Reshaping a nanobody interface with HypA

An arginine one residue from the end of the target chain forms salt bridges with the first binding loop, CDR1, of the starting nanobody. It sits beside a patch of strands on the hydrogenase maturation nickel metallochaperone HypA from a Euryarchaeota archaeon. All structures and binding effects described here are computed, and none has been measured.

Target sequence: MYKIATEEMAVVAIRNVFAKHRTIASQRLLKSLVDKEMEEGGEPYKIAEKRLRFLTLDNGIATVLIEYRESETKRAISMCPVCGARLKRARNMTVFGGTVTLGYNCPSCGYNTGARRRVPVKYTFIRRK

Starting nanobody sequence: QVQLVESGGGLVQAGGSLRLSCAASGSIDSDDYMGWYRQAPGKQRELVAAISSDGDTIYADSVKGRFTLSRDNAKNTVYLQMNSLKPEDTAVYYCNVAGRRQYWGQGTQVTVSS

This is the structural model for those sequences.
């Protein structure tokens, strides 16, 4: 049985992992390394990939290089898939006085949906100082 | 705020070469990566190459050995030397700065004819 890591535990573990690894080329590998790091503390802690990414970026531990695919379906989204911050709609006024949604952008990390929904599919994490 | 200006795109025959430049204005952290992505019509936007201020460089497998990324820190400018170009390299190439935020250029078209 395993426990859910506190933010403080996770951040320490993430920093320890990046002390040993400058570049980590997937979320799956990052999670594996961080989970292992926390287990060395004597308790079976684990962390979900999304929460791990958000903590890593929010604490400035690593920069991320992202590869994307385009989605065929453009469902509305409210939260940034990269960093978890609330998205802002990009709108334009129509000639008839209404507005149209051009897409969504993240004011925190700079993610945007683009003309067609771009979806992150690969994260490469690189240690910051 | 960071603004990125790309140049050097164009039309070239297969087997030829092009050199892309991207100049950044504004403040760039020493830990930030500058580099290039590309996107062909109907395809994903993919990483091509990225370089840090101390020269740590990452290349996509599809361009290793053919493309060389370099950086002039005094000018906050990166250069992508593209050799042995193939029709598959045809795309809009986007300059990128990756750090706490992602910044993008407007893109420059590269077209490789057979």
């Amino acid at each position: 049985m395993y426990k859910i890591a506190t933010e403080e535990m996770a951040v320490v573990a993430i920093r320890n992992v990046f002390a040993k690894h400058r570049t980590i080329a997937s979320q799956r590998l990052l999670k594996s390394l961080v989970d292992k790091e926390m287990e060395e503390g004597g308790e079976p802690y684990k962390i979900a990939e999304k929460r791990l990414r958000f903590l890593t970026l929010d604490n400035g531990i690593a920069t991320v290089l992202i590869e994307y695919r385009e989605s065929e379906t453009k469902r509305a989204i409210s939260m940034c898939p990269v960093c978890g911050a609330r998205l802002k709609r990009a709108r334009n006024m129509t000639v008839f006085g209404g507005t149209v949604t051009l897409g969504y952008n993240c004011p925190s990390c700079g993610y945007n949906t683009g003309a067609r929904r771009r979806v992150p599919v690969k994260y490469t994490f690189i240690r910051r100082k | 705020q960071v603004q990125l200006v790309e140049s050097g795109g164009g039309l070239v025959q297969a087997g030829g070469s092009l050199r892309l430049s991207c100049a950044a204005s504004g403040s760039i952290d020493s830990d930030d990566y500058m580099g290039w992505y590309r996107q062909a019509p109907g395809k994903q936007r993919e990483l091509v190459a990225a370089i840090s201020s101390d020269g740590d460089t990452i290349y996509a497998d599809s361009v290793k050995g053919r493309f060389t990324l370099s950086r002039d820190n005094a000018k906050n400018t990166v250069y992508l030397q593209m050799n042995s170009l193939k029709p598959e390299d045809t795309a809009v190439y986007y300059c990128n700065v990756a750090g706490r935020r992602q910044y993008w250029g407007q893109g420059t078209q590269v077209t490789v004819s057979s």

Each round alters the parent sequence, meaning the best design so far. The first combines A50V and R101W. In the binder, Ala50 of CDR2 rests against target Leu65, while Arg101 of CDR3 hydrogen bonds to the backbone of target Pro107 and Ser108 and touches Cys109. Computed binding goes down, and neither substitution is kept. Valine still meets Leu65, and tryptophan lies along the target loop from Pro107 to Gly110 without the hydrogen bonds. Their loss may be the cost, although the valine could contribute.

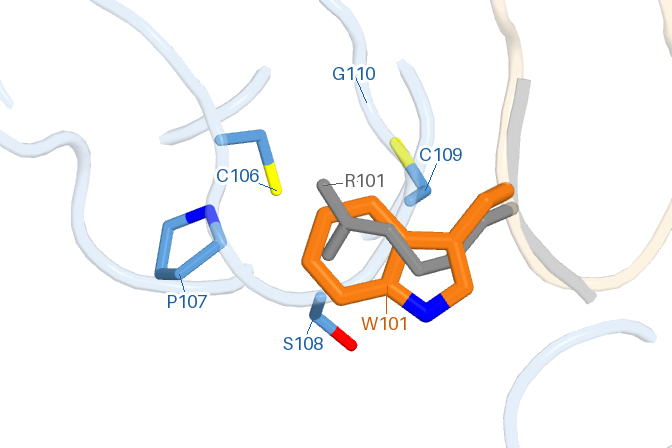
R101W beside target Cys106 to Gly110, with the old side chain gray, the new one orange and target residues blue. These views use one predicted model apiece and draw its polar contacts as dashes; only those that persist from model to model count as bonds in the text.

Round two introduces S30R in CDR1 and A98R in CDR3. Ser30 only grazes target Lys129, and Ala98 lightly brushes target Thr63, Val64 and Leu65. The variant is a far poorer predicted binder and is dropped. It has no reliable pose from which to read contacts, but a long, charged side chain may not fit at one of these positions.

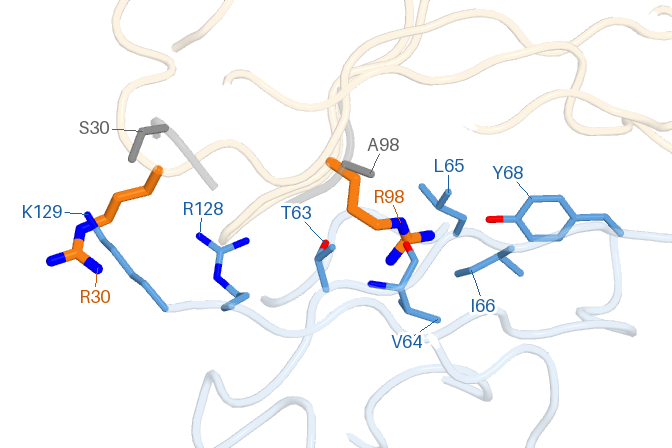
A98R and S30R laid onto the parent's pose, near target Thr63 to Ile66, Arg128 and Lys129.

Round three pairs D29S with Q102D. Binder Asp29 forms a salt bridge with target Arg128. Gln102, in CDR3, hydrogen bonds to the backbone of target Val64 and pairs its own backbone with that of Cys109. The modelled interface deteriorates sharply, and the parent sequence stays. The placement is uncertain, but serine lacks the charge for the bridge and an aspartate side chain lacks glutamine's hydrogen bond donor, so either could be responsible.

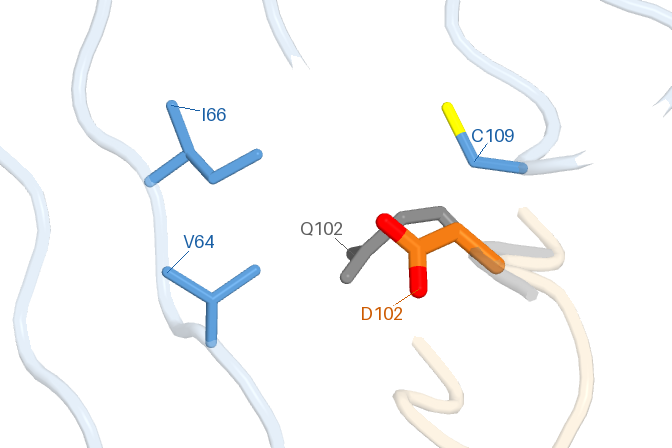
Q102D laid onto the parent's pose, with target Val64, Ile66 and Cys109.

Round four makes A98Y alone, replacing the alanine that skims target Thr63 to Leu65. The modelled interaction gets much weaker, no dependable pose emerges, and alanine is retained. Here the effect belongs to one substitution. A lightly touching residue need not have free space around it, and a ring probably crowds this position.

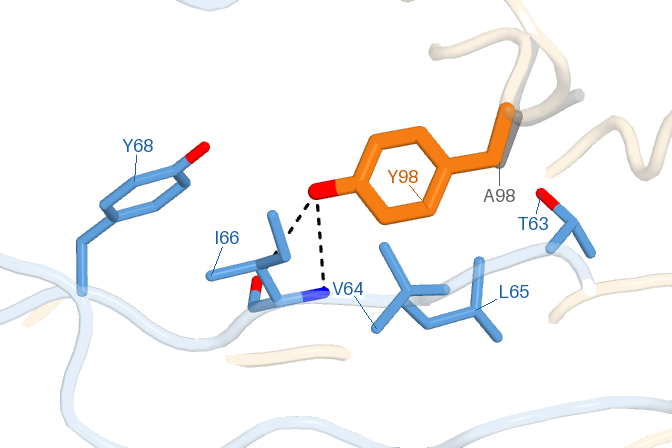
A98Y with target Thr63 to Ile66 and Tyr68.

In round five, R100W replaces a CDR3 arginine that lies close to the like charge of target Arg128. The result is far inferior by the score and is discarded. Removing a repulsion might be expected to help, so the known contacts do not explain this, and the variant cannot be placed with confidence.

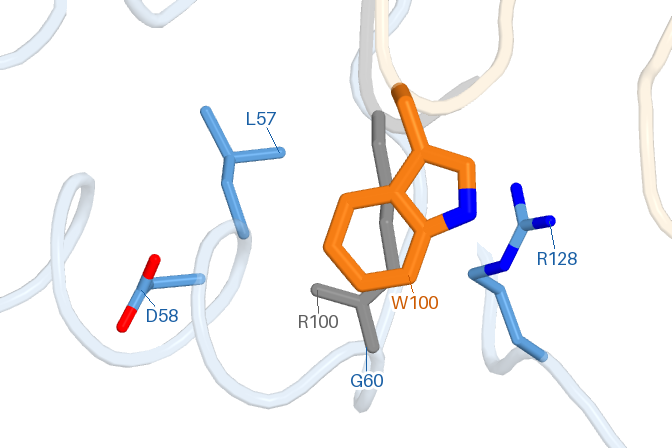
R100W near target Leu57, Asp58, Gly60 and Arg128.

Round six tests D29E, lengthening a CDR1 acid that pairs with target Arg128. Computed binding is essentially unchanged, and the parent sequence keeps Asp29. Glutamate makes the same salt bridge, which suggests that this contact tolerates a small difference in reach.

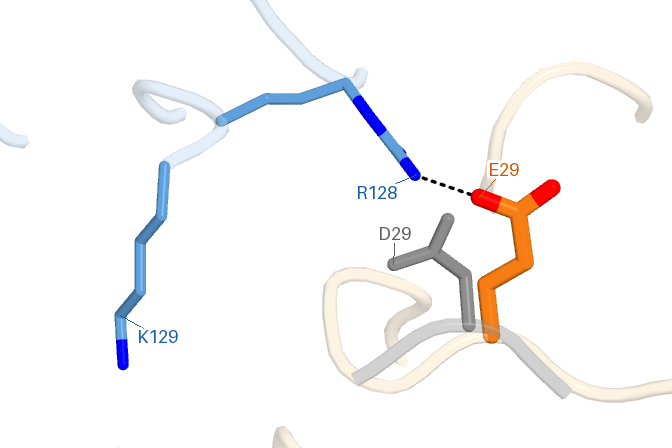
D29E with target Arg128 and Lys129.

Round seven combines D56E and Q102N. Asp56, in CDR2, forms a salt bridge with target Arg22, and binder Gln102 bonds to the target backbone at Val64 and Cys109. Computed binding goes down steeply, leaving no trustworthy pose, and both are rejected. Each substitution preserves a functional group but changes its reach. Asparagine may fall short of Val64, since backbone cannot adjust as freely as a side chain, but the two effects are not separated.

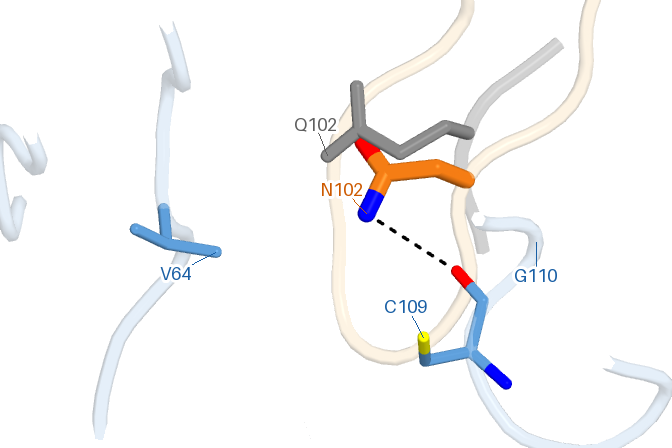
Q102N with target Val64, Cys109 and Gly110.

Round eight makes G99W in CDR3, where the glycine has only glancing contact with target Thr63 and Arg128. This is a much poorer predicted binder, so glycine stays. The model settles on no clear arrangement. The loop may need the small size of glycine or its unusual backbone freedom.

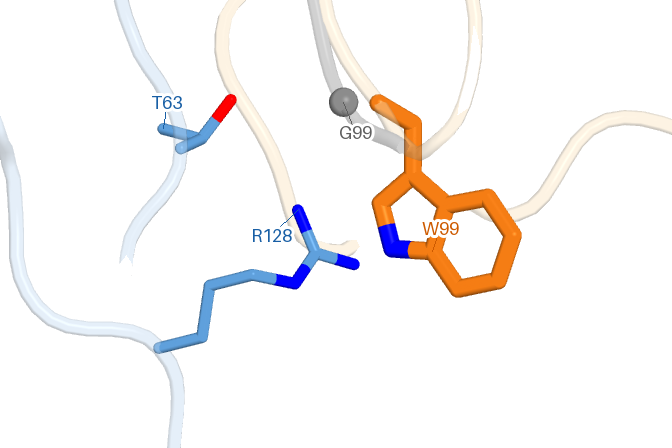
G99W laid onto the parent's pose, with target Thr63 and Arg128.

Round nine joins A98I to R101F, changing the alanine beside target Thr63 to Leu65 and the arginine that bonds to target Pro107 and Ser108. The modelled interface deteriorates greatly, and the pair is set aside. No new contacts can be assigned, but crowding at position 98 and lost hydrogen bonds at 101 would both agree with earlier rounds.

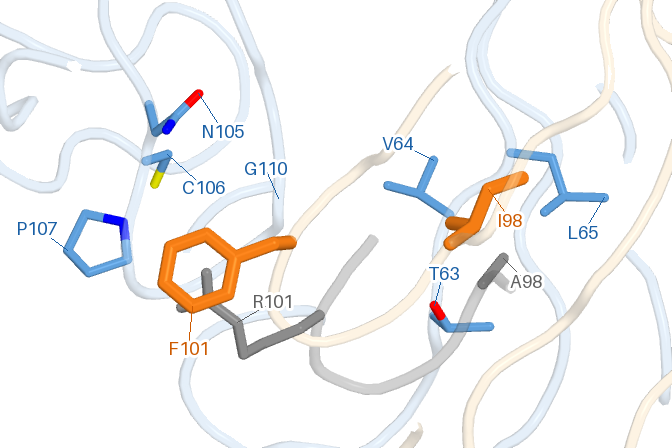
R101F and A98I with target Thr63 to Leu65, Asn105 to Pro107 and Gly110.

Round ten brings I58M and G99R. Ile58, in CDR2, lies against target Ile126, while binder Gly99 just reaches target Thr63 and Arg128. By the score the variant is far inferior, and it is not carried forward. Its pose is unresolved. A second large residue at position 99 fits the idea that glycine is needed, though methionine may share the blame.

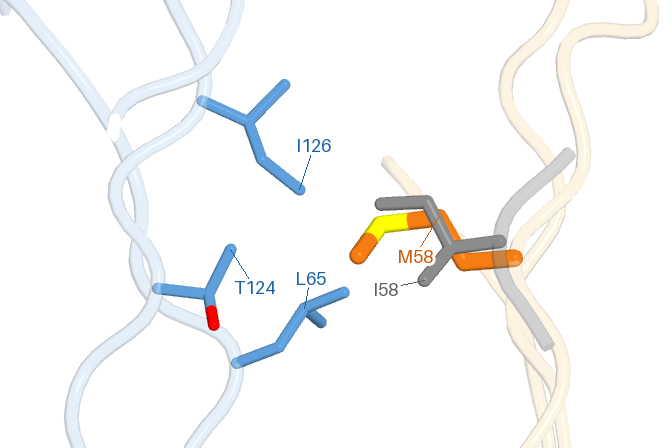
I58M with target Leu65, Thr124 and Ile126.

Round eleven alters CDR1 with D31Y and Y33H. Asp31 touches target Arg128 and Lys129 and bonds to the latter's backbone. Tyr33 hydrogen bonds to target Arg22 and leans on Ile126. The modelled interaction gets far weaker, and the parent sequence stands. With no credible pose, the cause is open: it could be the loss of an acid beside basic residues, or reduced packing by the smaller histidine.

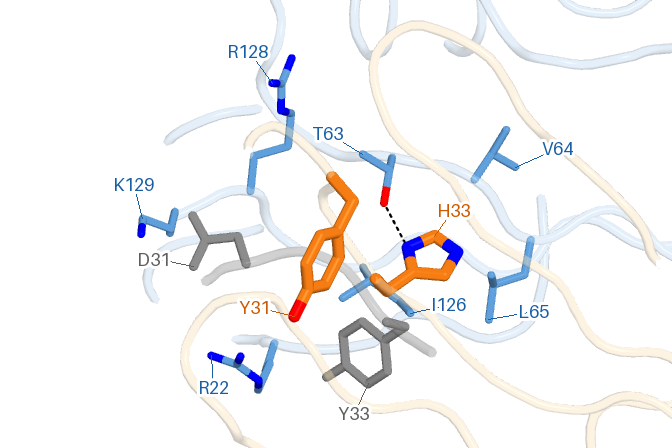
Y33H and D31Y with target Arg22, Thr63 to Leu65, Ile126, Arg128 and Lys129.

Round twelve makes D56Y, replacing the CDR2 aspartate that pairs with target Arg22. Computed binding goes up, and the variant becomes the parent sequence. Tyr56 lies against Arg22 and hydrogen bonds to target Thr23, while binder Tyr33 loses its bond to Arg22. Arginine offers a flat group and an aliphatic stem as well as a charge, so packing there, with the added reach to Thr23, plausibly outweighs an exposed salt bridge.

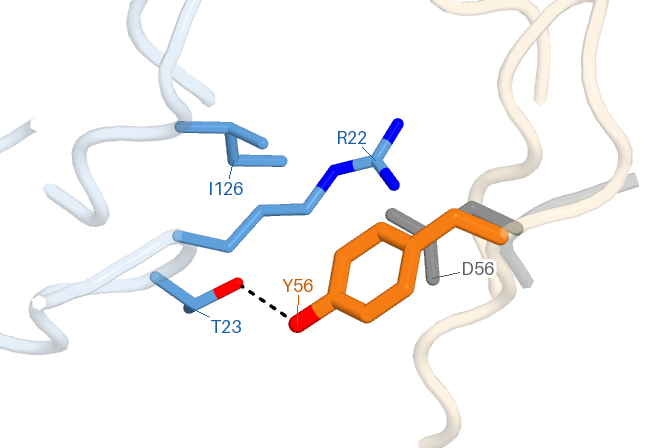
D56Y with target Arg22, Thr23 and Ile126.

Round thirteen combines Y56F with A98I. The new tyrosine contacts target Arg22 and Thr23, and the alanine still skims target Thr63 to Leu65. The variant is a far poorer predicted binder, with no convincing pose, and is dropped. Phenylalanine cannot keep the side-chain bond to Thr23, but suspicion falls more on isoleucine, because every enlargement of Ala98 has accompanied a large decline.

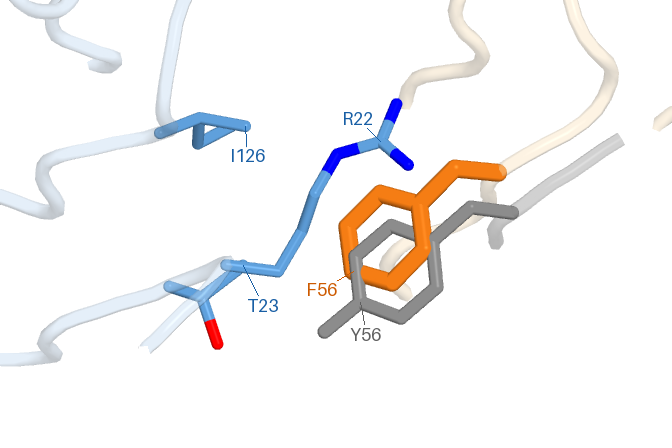
Y56F with target Arg22, Thr23 and Ile126.

Round fourteen tests D31W and Q102Y. Binder Asp31 rests against target Arg128 and Lys129, and Gln102 holds the target backbone at Val64 and Cys109. The modelled interface deteriorates severely, so neither is adopted. The geometry is uncertain, but all three replacements of Gln102 have now fared badly. This hints that glutamine matters, although each came with a second substitution.

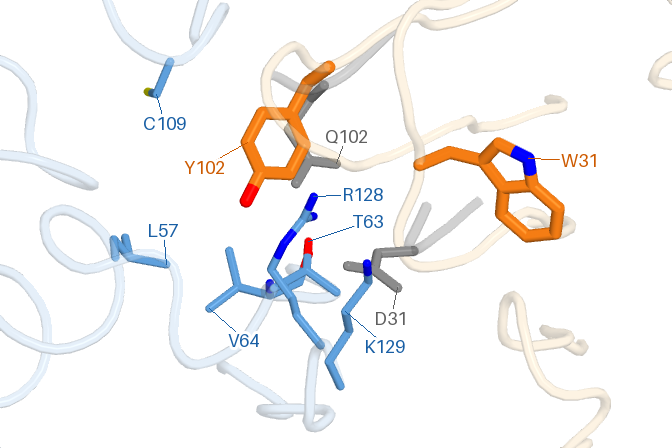
Q102Y and D31W laid onto the parent's pose, near target Thr63, Val64, Cys109, Arg128 and Lys129.

Round fifteen makes I58Y at the CDR2 isoleucine that meets target Ile126. The modelled interaction gets weaker, and isoleucine remains. Tyrosine contacts target Thr23 and Thr124 instead. Elsewhere, binder Tyr33 regains its bond to target Arg22, and binder Arg45 loses its packing against target Tyr68. The ring appears to trade a hydrophobic partner for more polar ones and may shift the binder slightly.

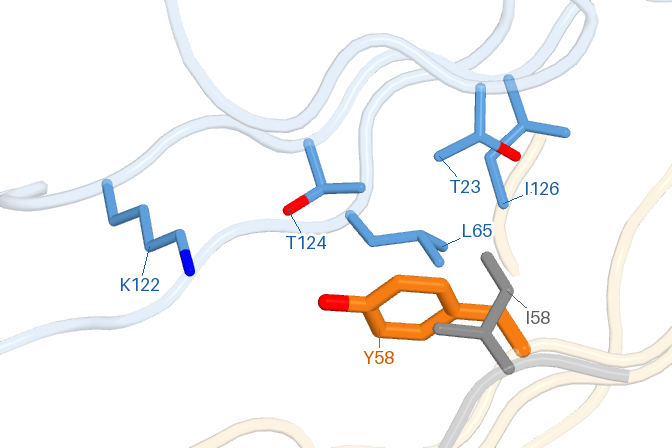
I58Y with target Thr23, Leu65, Lys122, Thr124 and Ile126.

Round sixteen pairs Y33E with Y56F. In the parent sequence, Tyr33 lies against target Thr63 and Ile126, and Tyr56 contacts target Arg22 and bonds to Thr23. The modelled interface improves, and both substitutions are kept. Glu33 touches target Leu65 as well as Thr63 and Ile126, Phe56 rests on Arg22 and Thr23, and binder Asp31 loses its packing against target Arg128. The hydroxyl at position 56 thus seems dispensable, which further implicates A98I in round thirteen. Glutamate may suit the basic surroundings, but it makes no salt bridge, and neither substitution can be credited alone.

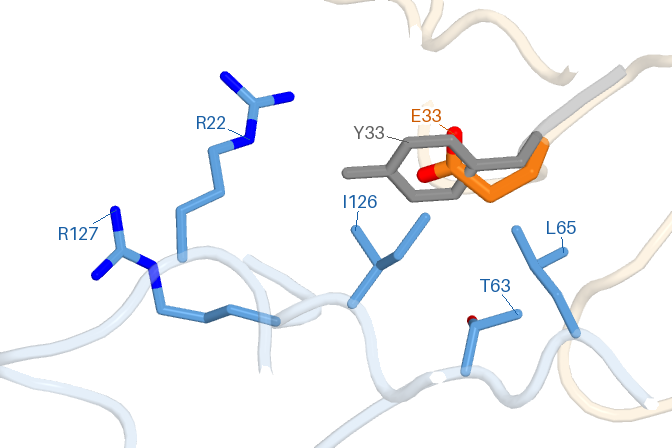
Y33E with target Arg22, Thr63, Leu65, Ile126 and Arg127.

Round seventeen applies E33R and R101Y. Binder Glu33 contacts target Thr63, Leu65 and Ile126, while Arg101 bonds to the target backbone at Pro107 and Ser108 and touches Ser108 and Cys109. Computed binding goes down sharply, and the parent sequence is retained. No pose is reliable enough to inspect, but a positive charge near the target's arginines and the loss of the Arg101 bonds are both plausible causes.

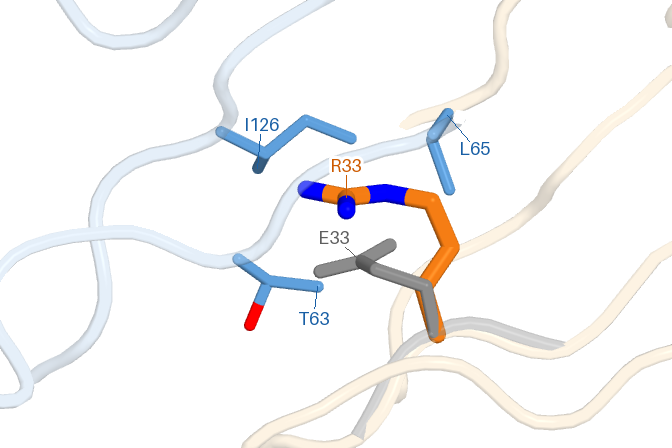
E33R laid onto the parent's pose, with target Thr63, Leu65 and Ile126.

The best design overall comes from round sixteen and differs from the start by Y33E and D56F. It is a far better predicted binder than the starting nanobody, and its interface is modelled with moderate confidence.

Final sequence: QVQLVESGGGLVQAGGSLRLSCAASGSIDSDDEMGWYRQAPGKQRELVAAISSDGFTIYADSVKGRFTLSRDNAKNTVYLQMNSLKPEDTAVYYCNVAGRRQYWGQGTQVTVSS

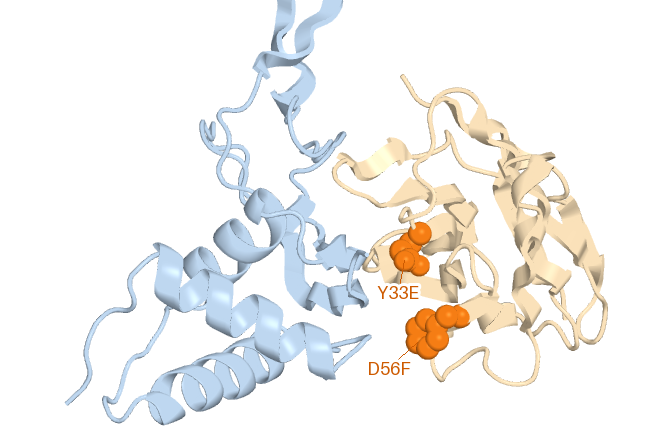
The whole final complex, with the target pale blue, the binder pale orange and side chains that differ from the start as orange spheres.

For this target, the predictions favor an aromatic residue at binder position 56 against target Arg22 and Thr23, with binder Ser52 and Asp54 supplying a hydrogen bond and a salt bridge to that arginine. Alongside Phe56, they favor glutamate at position 33, over target Thr63, Leu65 and Ile126. Acids at binder positions 29 and 32 pair with target Arg128, and either acid serves at 29. The unaltered framework also carries much of the interface, with Tyr37, Gln44, Arg45, Leu47 and Trp104 lining the target strand from Leu65 to Arg69.

In CDR3, the predictions favor keeping Ala98 and Gly99 small and leaving Arg100 in place. They also favor Arg101 and Gln102 as hydrogen bond partners for the target backbone, though that evidence comes from paired substitutions. The clearest things to avoid are bulky rings at positions 98 to 100 and tyrosine in place of Ile58.